# Mutating a nanobody against a ubiquitin-like domain

A glutamine projecting from a helix marked the site on the target, a ubiquitin-like domain-containing protein from Micrococcales. The starting nanobody surrounded it with both loop and framework residues.

Target: MPDRHIDISLEFNGQQLDLRVPTAVTLLRLSELIGTVLAQRGIRMPPRWRLRLKDKALALGDYDVIDDFPVGDGDVFQVVSAAD

Starting nanobody: EVQLVESGGRLVRTGGSLRLSCAASGFTLNNYVVGWFRQAPGKEREVVAAILYSVGMITHASFVKGRFTISRDNAKNTVYLQMNSLKPEDTAVYYCAAREVNDDGSGVPEQYWGQGTQVTVSS

Predicted structure:
């Protein structure tokens, strides 16, 4: 299967960061990959955090694969603190 | 013998295009995040773009939005920076750096830097 990537924005600390991300991954894996790539930019994520789609009536769980849902170019994910 | 070698920097006119290359030797980039950085004289080094090599996840700094694109060629163990619509403000030494992905937190992640390649954009 071809690798699929989408262009999204990440809303974080009142800013939007543009990312091109793979879609054949779970939401949890996507979060790990985002943290990894942003570290190279010197951007530190909160200690516990997760992704949430902005302005869509679509709630993905940690183990949902992005490619199975109507998430595409131009969508915005928010970084939200996960309660411990 | 581990090296990152940048190439492609040169003098170009405003509005021009240029492609920089960052080739790794002595190691594979598949467990690394590769970034392009730039530093103009008297200024702090700033990140331009980064790619998580294994999966092709990309981010770009907002100041280059739509003008620069980072990419990779897995067969050549190489990362590129395509630079379009160049402005005099883009004049800088461009560096690539590869930082090891350290998922288990053991040890200090390895990070390698290239020597830099000069990009000069004339009016």
């Amino acid at each position: 299967m071809p690798d699929r990537h989408i262009d999204i924005s990440l809303e974080f600390n009142g800013q939007q960061l543009d990312l091109r991300v793979p879609t054949a991954v779970t939401l949890l894996r996507l979060s790990e990959l985002i943290g990894t790539v942003l570290a190279q930019r010197g951007i530190r994520m909160p200690p516990r955090w997760r992704l949430r789609l902005k302005d869509k009536a679509l709630a993905l769980g940690d183990y949902d694969v992005i490619d199975d849902f109507p998430v595409g170019d131009g969508d915005v994910f928010q970084v939200v603190s996960a309660a411990d | 013998e581990v090296q990152l070698v940048e190439s492609g920097g040169r003098l170009v006119r405003t509005g021009g295009s240029l492609r920089l290359s960052c080739a790794a030797s002595g190691f594979t980039l598949n467990n690394y995040v590769v970034g392009w950085f730039r530093q103009a004289p008297g200024k702090e080094r700033e990140v331009v773009a980064a790619i998580l090599y294994s999966v092709g996840m990309i981010t770009h700094a907002s100041f280059v939005k739509g003008r620069f694109t980072i990419s990779r060629d897995n067969a050549k163990n190489t990362v590129y920076l395509q630079m379009n619509s160049l402005k005099p403000e883009d004049t800088a030494v461009y560096y690539c750096a590869a930082r090891e992905v350290n998922d288990d937190g053991s040890g200090v992640p390895e990070q390698y830097w290239g020597q830099g390649t000069q990009v000069t954009v004339s009016s």

This glutamine, Gln40, hydrogen-bonded to the binder's CDR1 and CDR3 loops, while CDR2 lay along a target strand and the adjoining helix. Numbering is sequential along each chain, without an antibody scheme. All structures and binding changes were computed, and none was confirmed by measurement. Each design added one mutation to the best sequence so far, called the parent sequence.

## Ile58 to Glu

The predicted affinity of the Ile58 to Glu variant came out behind that of the parent sequence. In CDR2, Ile58 had paired backbones with target Arg20 and rested against it. Glutamate offered a complementary charge, but the complex could not be modelled reliably, leaving no evidence of a salt bridge.

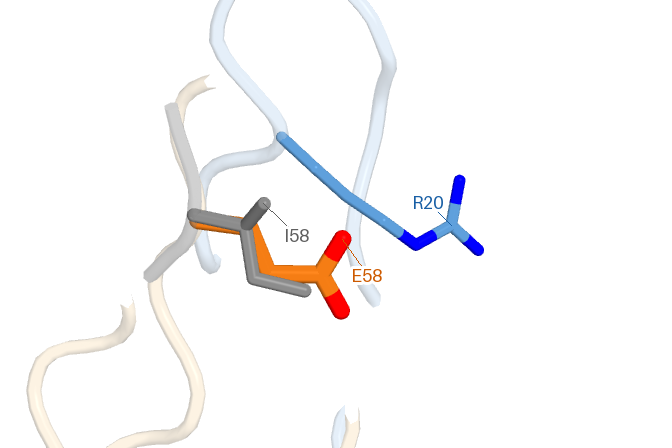
Binder Ile58 to Glu beside Arg20, with the old side chain gray, the new one orange and the target blue. Each close-up shows one of several predicted models, with close polar atoms joined by dashes; the text follows the consensus of the predictions, so the two can differ.

## Arg99 to Leu

With Arg99 changed to Leu, the nanobody was predicted to bind worse. This CDR3 arginine had hydrogen-bonded to target Gln40. Leucine merely touched the glutamine, and binder Ala50 lost contact with it. Nonpolar packing seemed a poor substitute for bonding to the amide.

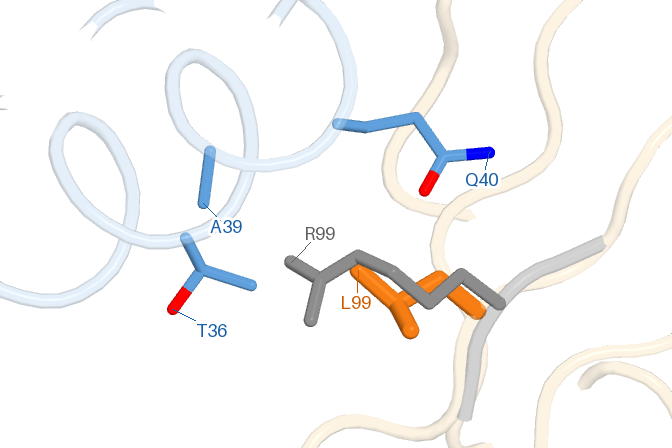
Arg99 to Leu, with target Thr36, Ala39 and Gln40.

## Thr59 to Ala

Swapping Thr59 to Ala gave a weaker predicted binder. In CDR2, threonine had hydrogen-bonded to target Arg41 and the backbone of target Asp18. The variant's placement was uncertain, but the missing hydroxyl was a plausible cause.

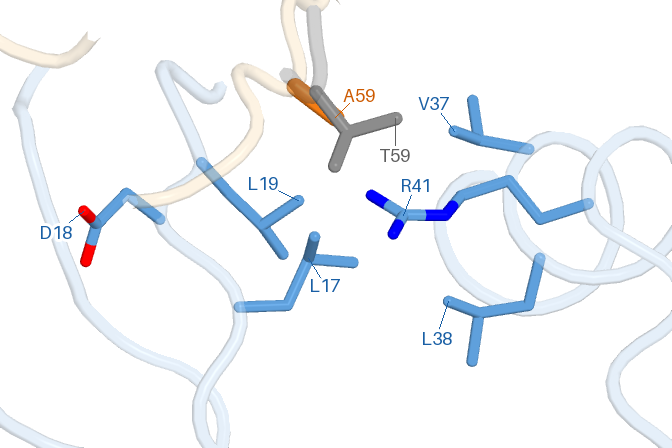
Thr59 to Ala, with target Asp18, Leu19 and Arg41.

## Gly56 to Tyr

After Gly56 to Tyr, the design showed a large loss in computed affinity. The glycine backbone had hydrogen-bonded to target His5. No dependable structure emerged, though this part of CDR2 may have needed glycine's small size or conformational freedom.

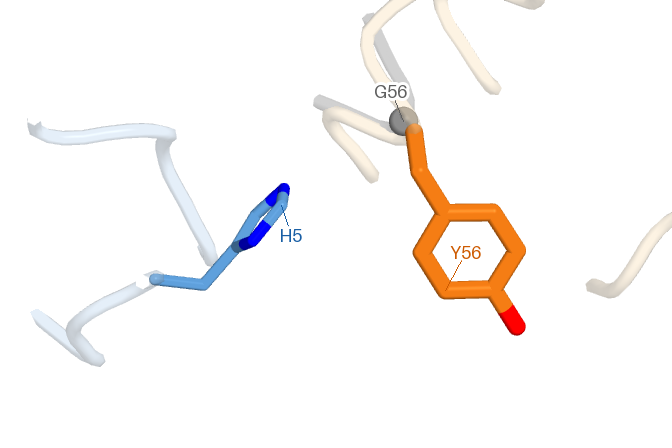
Gly56 to Tyr, with target His5.

## Met57 to Tyr

For Met57 to Tyr, predicted binding was sharply down. Methionine had nestled among target Val21, Pro22, Leu33, Ile34 and Val37, a hydrophobic patch between strand and helix. A rigid ring probably fitted less well than a flexible chain, although the variant could not be placed with confidence.

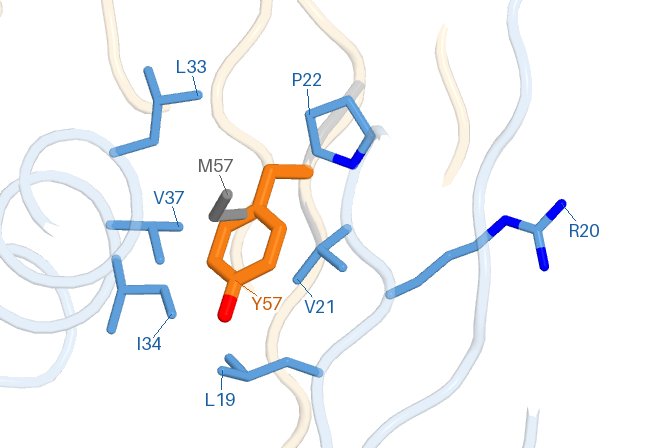
Met57 to Tyr, laid onto the earlier design's pose, with target Val21, Pro22, Leu33, Ile34 and Val37.

## Gly35 to Tyr

Changing Gly35 to Tyr loosened the binder's predicted hold. This CDR1 glycine had only grazed target Gln40. The new arrangement was unresolved, so crowding by the ring remained a conjecture.

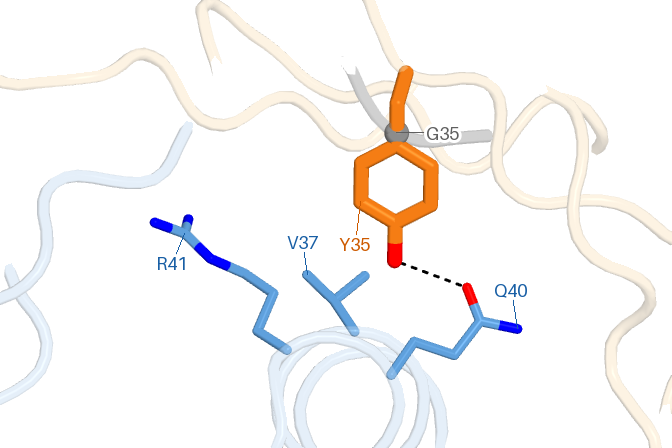
Gly35 to Tyr, with target Val37, Gln40 and Arg41.

## Leu52 to Ile

Set against the parent sequence, the Leu52 to Ile variant came out about even in predicted affinity. Leucine, in CDR2, had lain against target Leu33, Thr36 and Val37, and isoleucine gave up Thr36.

Elsewhere, binder Met57 gained contact with target Leu19, and binder Thr59 reached target Val37 but lost its hydrogen bond to Arg41. Binder Val33 and Ala50 parted from target Val37 and Gln40, respectively. Gains and losses apparently cancelled, and Leu52 was retained.

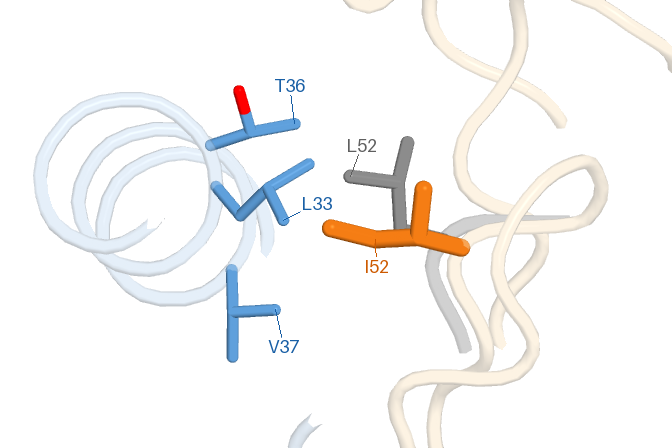
Leu52 to Ile, with target Leu33, Thr36 and Val37.

## Leu52 to Tyr

With Leu52 changed to Tyr, the nanobody was expected to bind far worse. No trustworthy model showed what replaced leucine's contacts with the helix. Since isoleucine had been tolerated, the space probably suited a medium aliphatic side chain better than a large aromatic one.

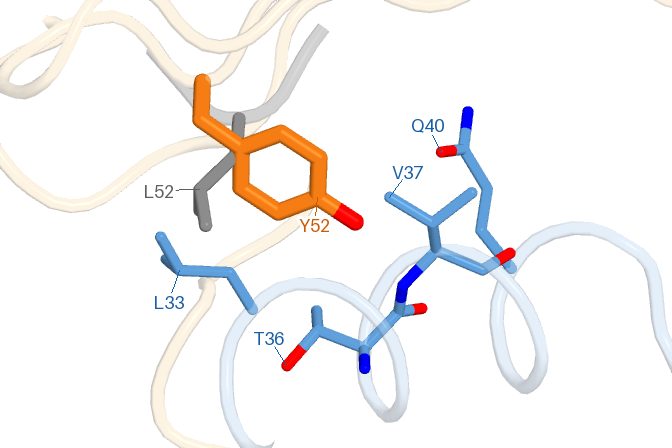
Leu52 to Tyr, with target Leu33, Thr36, Val37 and Gln40.

## Arg99 to Asp

Swapping Arg99 to Asp left a weaker binder in the prediction. Aspartate can accept hydrogen bonds, but it is much shorter than arginine and opposite in charge. It may have failed to replace the bond to target Gln40, though the structure was too uncertain to tell.

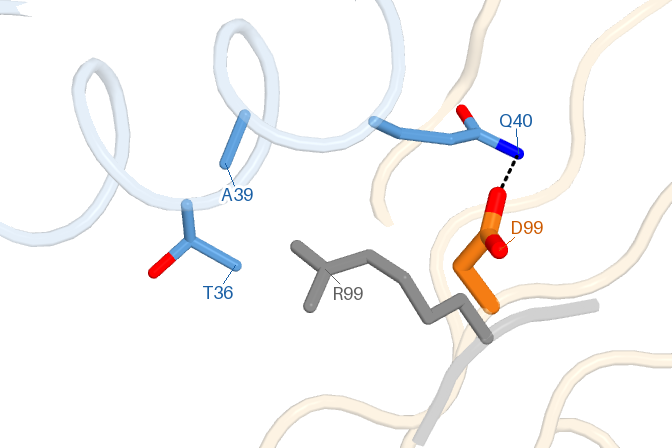
Arg99 to Asp, with target Thr36, Ala39 and Gln40.

## Met57 to Trp

After Met57 to Trp, computed affinity fell far below that of the parent sequence. Like tyrosine, tryptophan yielded no reliable complex. Together they suggested that the target's hydrophobic patch selected for shape as well as nonpolar character.

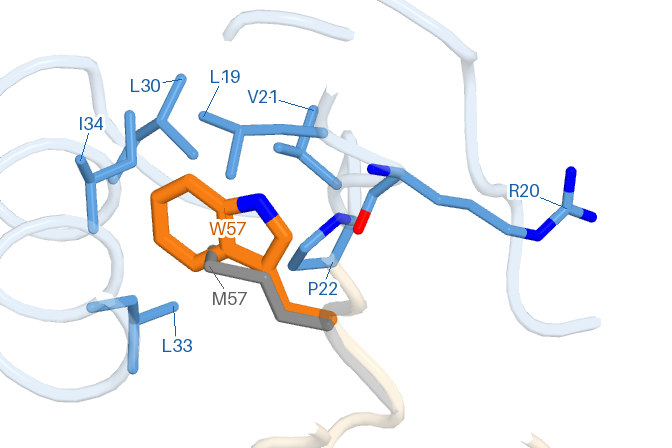
Met57 to Trp, laid onto the earlier design's pose, with target Val21, Pro22, Leu30, Leu33 and Ile34.

## Ile58 to Thr

For Ile58 to Thr, predicted binding was up, and this design became the parent sequence. Threonine preserved the backbone hydrogen bond with target Arg20 while giving up isoleucine's packing against it. The contacts alone did not explain the gain. Possibly threonine kept the β-branching that favors an extended backbone while offering a more polar surface beside the arginine.

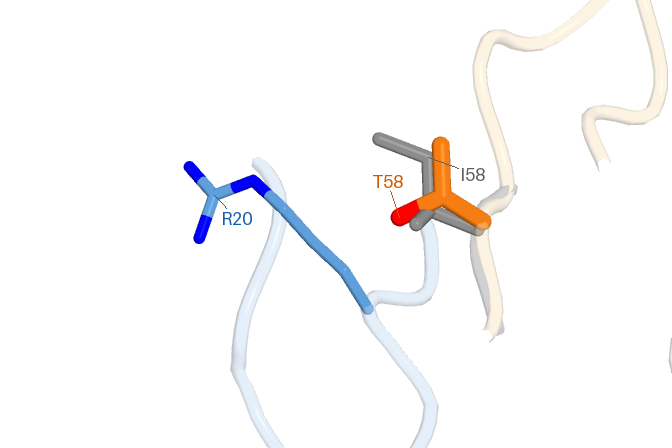
Ile58 to Thr, with target Arg20.

## Glu110 to Tyr

Changing Glu110 to Tyr made the modelled hold much looser. This CDR3 glutamate had made no persistent contact with the target, and the variant's position was unclear, so the contacts offered no explanation.

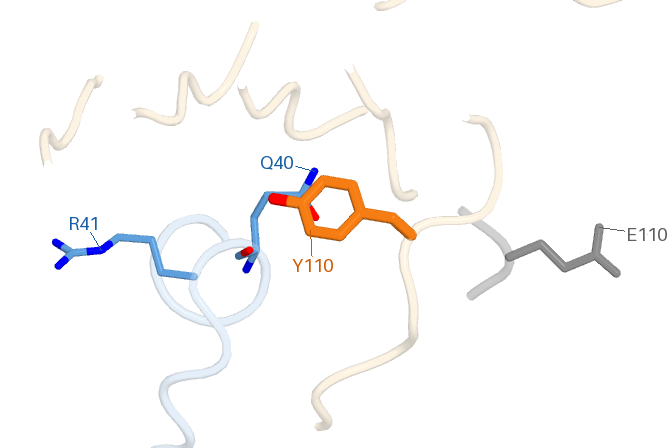
Glu110 to Tyr, laid onto the earlier design's pose, with target Gln40 and Arg41.

## Thr58 to Ser

The Thr58 to Ser variant trailed the parent sequence in predicted affinity. Serine kept the backbone bond with target Arg20, but binder Leu52 lost contact with target Val37. A hydroxyl alone seemed insufficient. Both serine and the earlier glutamate lacked a β-branch, which may have helped to steady CDR2.

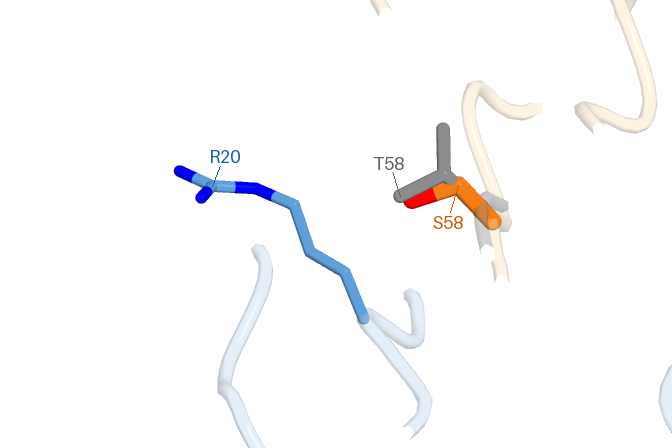
Thr58 to Ser, with target Arg20.

## Arg99 to Met

With Arg99 changed to Met, the nanobody was predicted to bind far worse. As with leucine, simple packing replaced the hydrogen bond to target Gln40. The glutamine also lost its contact with binder Ala50 and its bond to the backbone of binder Ala97. Arginine thus appeared to support a polar network that side-chain length alone could not maintain.

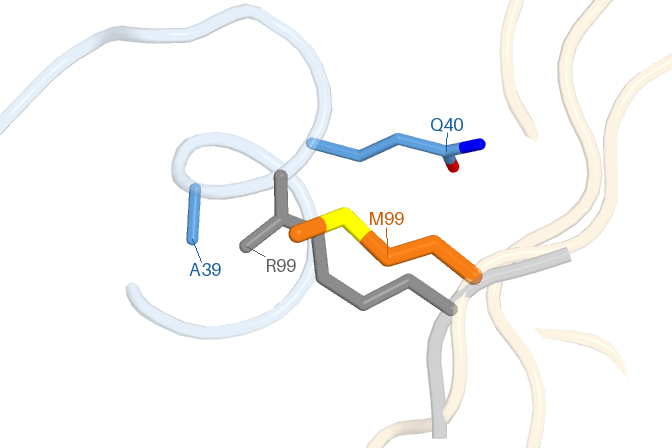
Arg99 to Met, with target Ala39 and Gln40.

## Thr59 to Ile

Swapping Thr59 to Ile produced a much weaker predicted binder. Isoleucine still touched target Leu19 and Arg41 and added Leu17 and Val37, but forfeited the hydrogen bonds to Asp18 and Arg41. Binder Val33 and Arg99 also lost their bonds to target Gln40, and binder Val55 left target Pro22. Taken with the alanine result, this suggested that the hydroxyl mattered more than extra packing.

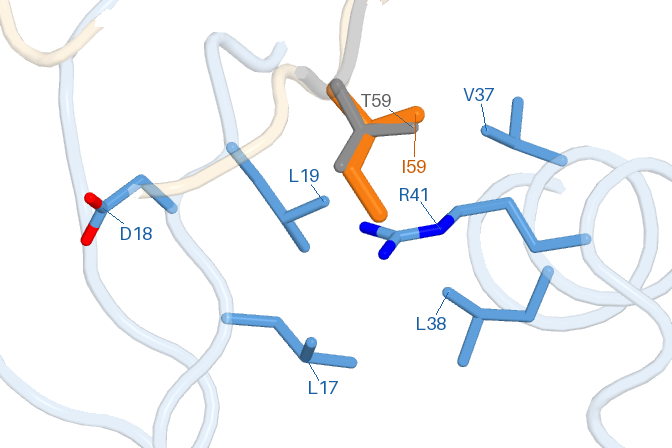
Thr59 to Ile, with target Leu17, Asp18, Leu19, Val37 and Arg41.

## Gly107 to Pro

After Gly107 to Pro, the design showed a gain in computed affinity and became the parent sequence, with Thr58 retained. Glycine had made no lasting target contact, whereas proline leaned on target Ala39. The backbone of binder Gly105 now bonded to target Thr36, and binder Thr59 reached target Val37, although binder Val33 lost its Thr36 contact and its backbone bond to Gln40. Proline restricts backbone rotation and may have settled CDR3 against the helix.

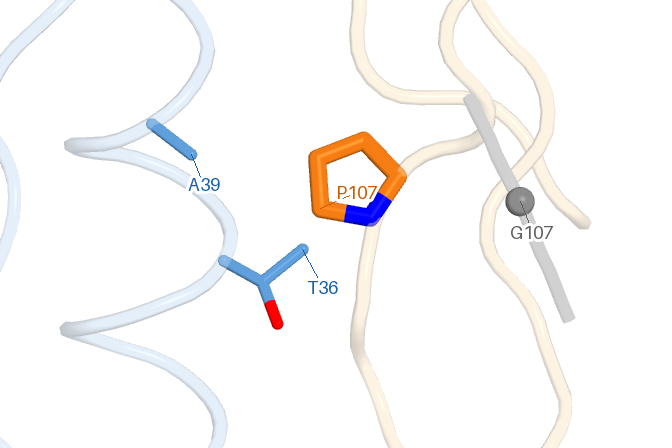
Gly107 to Pro, with the old binder laid onto the new pose beside target Thr36 and Ala39.

## Val108 to Gly

For Val108 to Gly, predicted binding was down. Neither residue consistently touched the target, so direct contacts did not account for the loss. Glycine may have made CDR3 more flexible and costlier to order on binding.

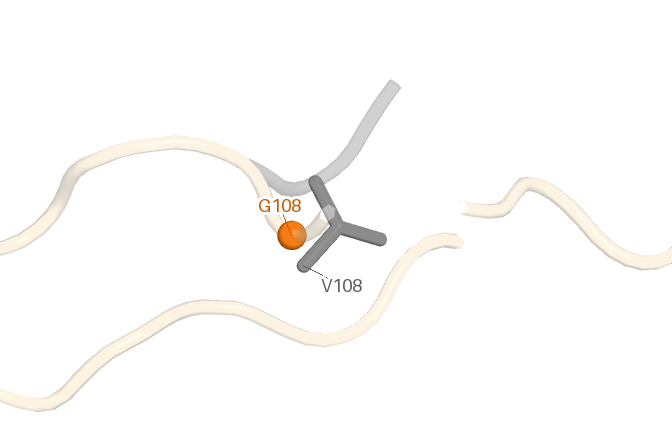
Val108 to Gly, with no target residue near enough to be drawn.

## What the predictions favored

The best design combined Ile58 to Thr with Gly107 to Pro. It was predicted to bind far better than the starting nanobody, and its interface was modelled with moderate confidence.

Final nanobody: EVQLVESGGRLVRTGGSLRLSCAASGFTLNNYVVGWFRQAPGKEREVVAAILYSVGMTTHASFVKGRFTISRDNAKNTVYLQMNSLKPEDTAVYYCAAREVNDDGSPVPEQYWGQGTQVTVSS

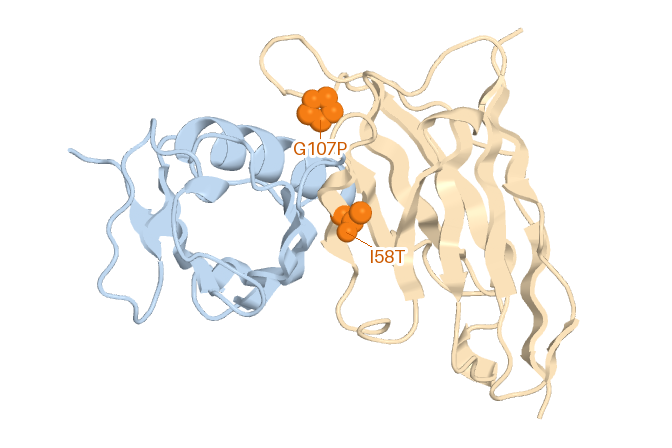
The final complex, with the target pale blue, the binder pale orange and the mutated side chains as orange spheres.

The predictions favored a binder whose CDR2 covered the target's hydrophobic patch with nonaromatic side chains: flexible methionine at 57 and leucine or isoleucine at 52. Along the target strand they favored a small, polar, β-branched threonine at 58, pairing backbones with Arg20, and another threonine at 59, bonding to Asp18 and Arg41. Against the target helix they favored arginine at 99, bonding to Gln40, and proline at 107, meeting Ala39.

They disfavored the aromatic residues tried at binder positions 35, 52, 56 and 57, and the exchange of hydrogen bonds for nonpolar contact at 59 or 99. They also favored keeping binder Val108 and Glu110, where mutation was costly even though neither residue held a steady contact with the target.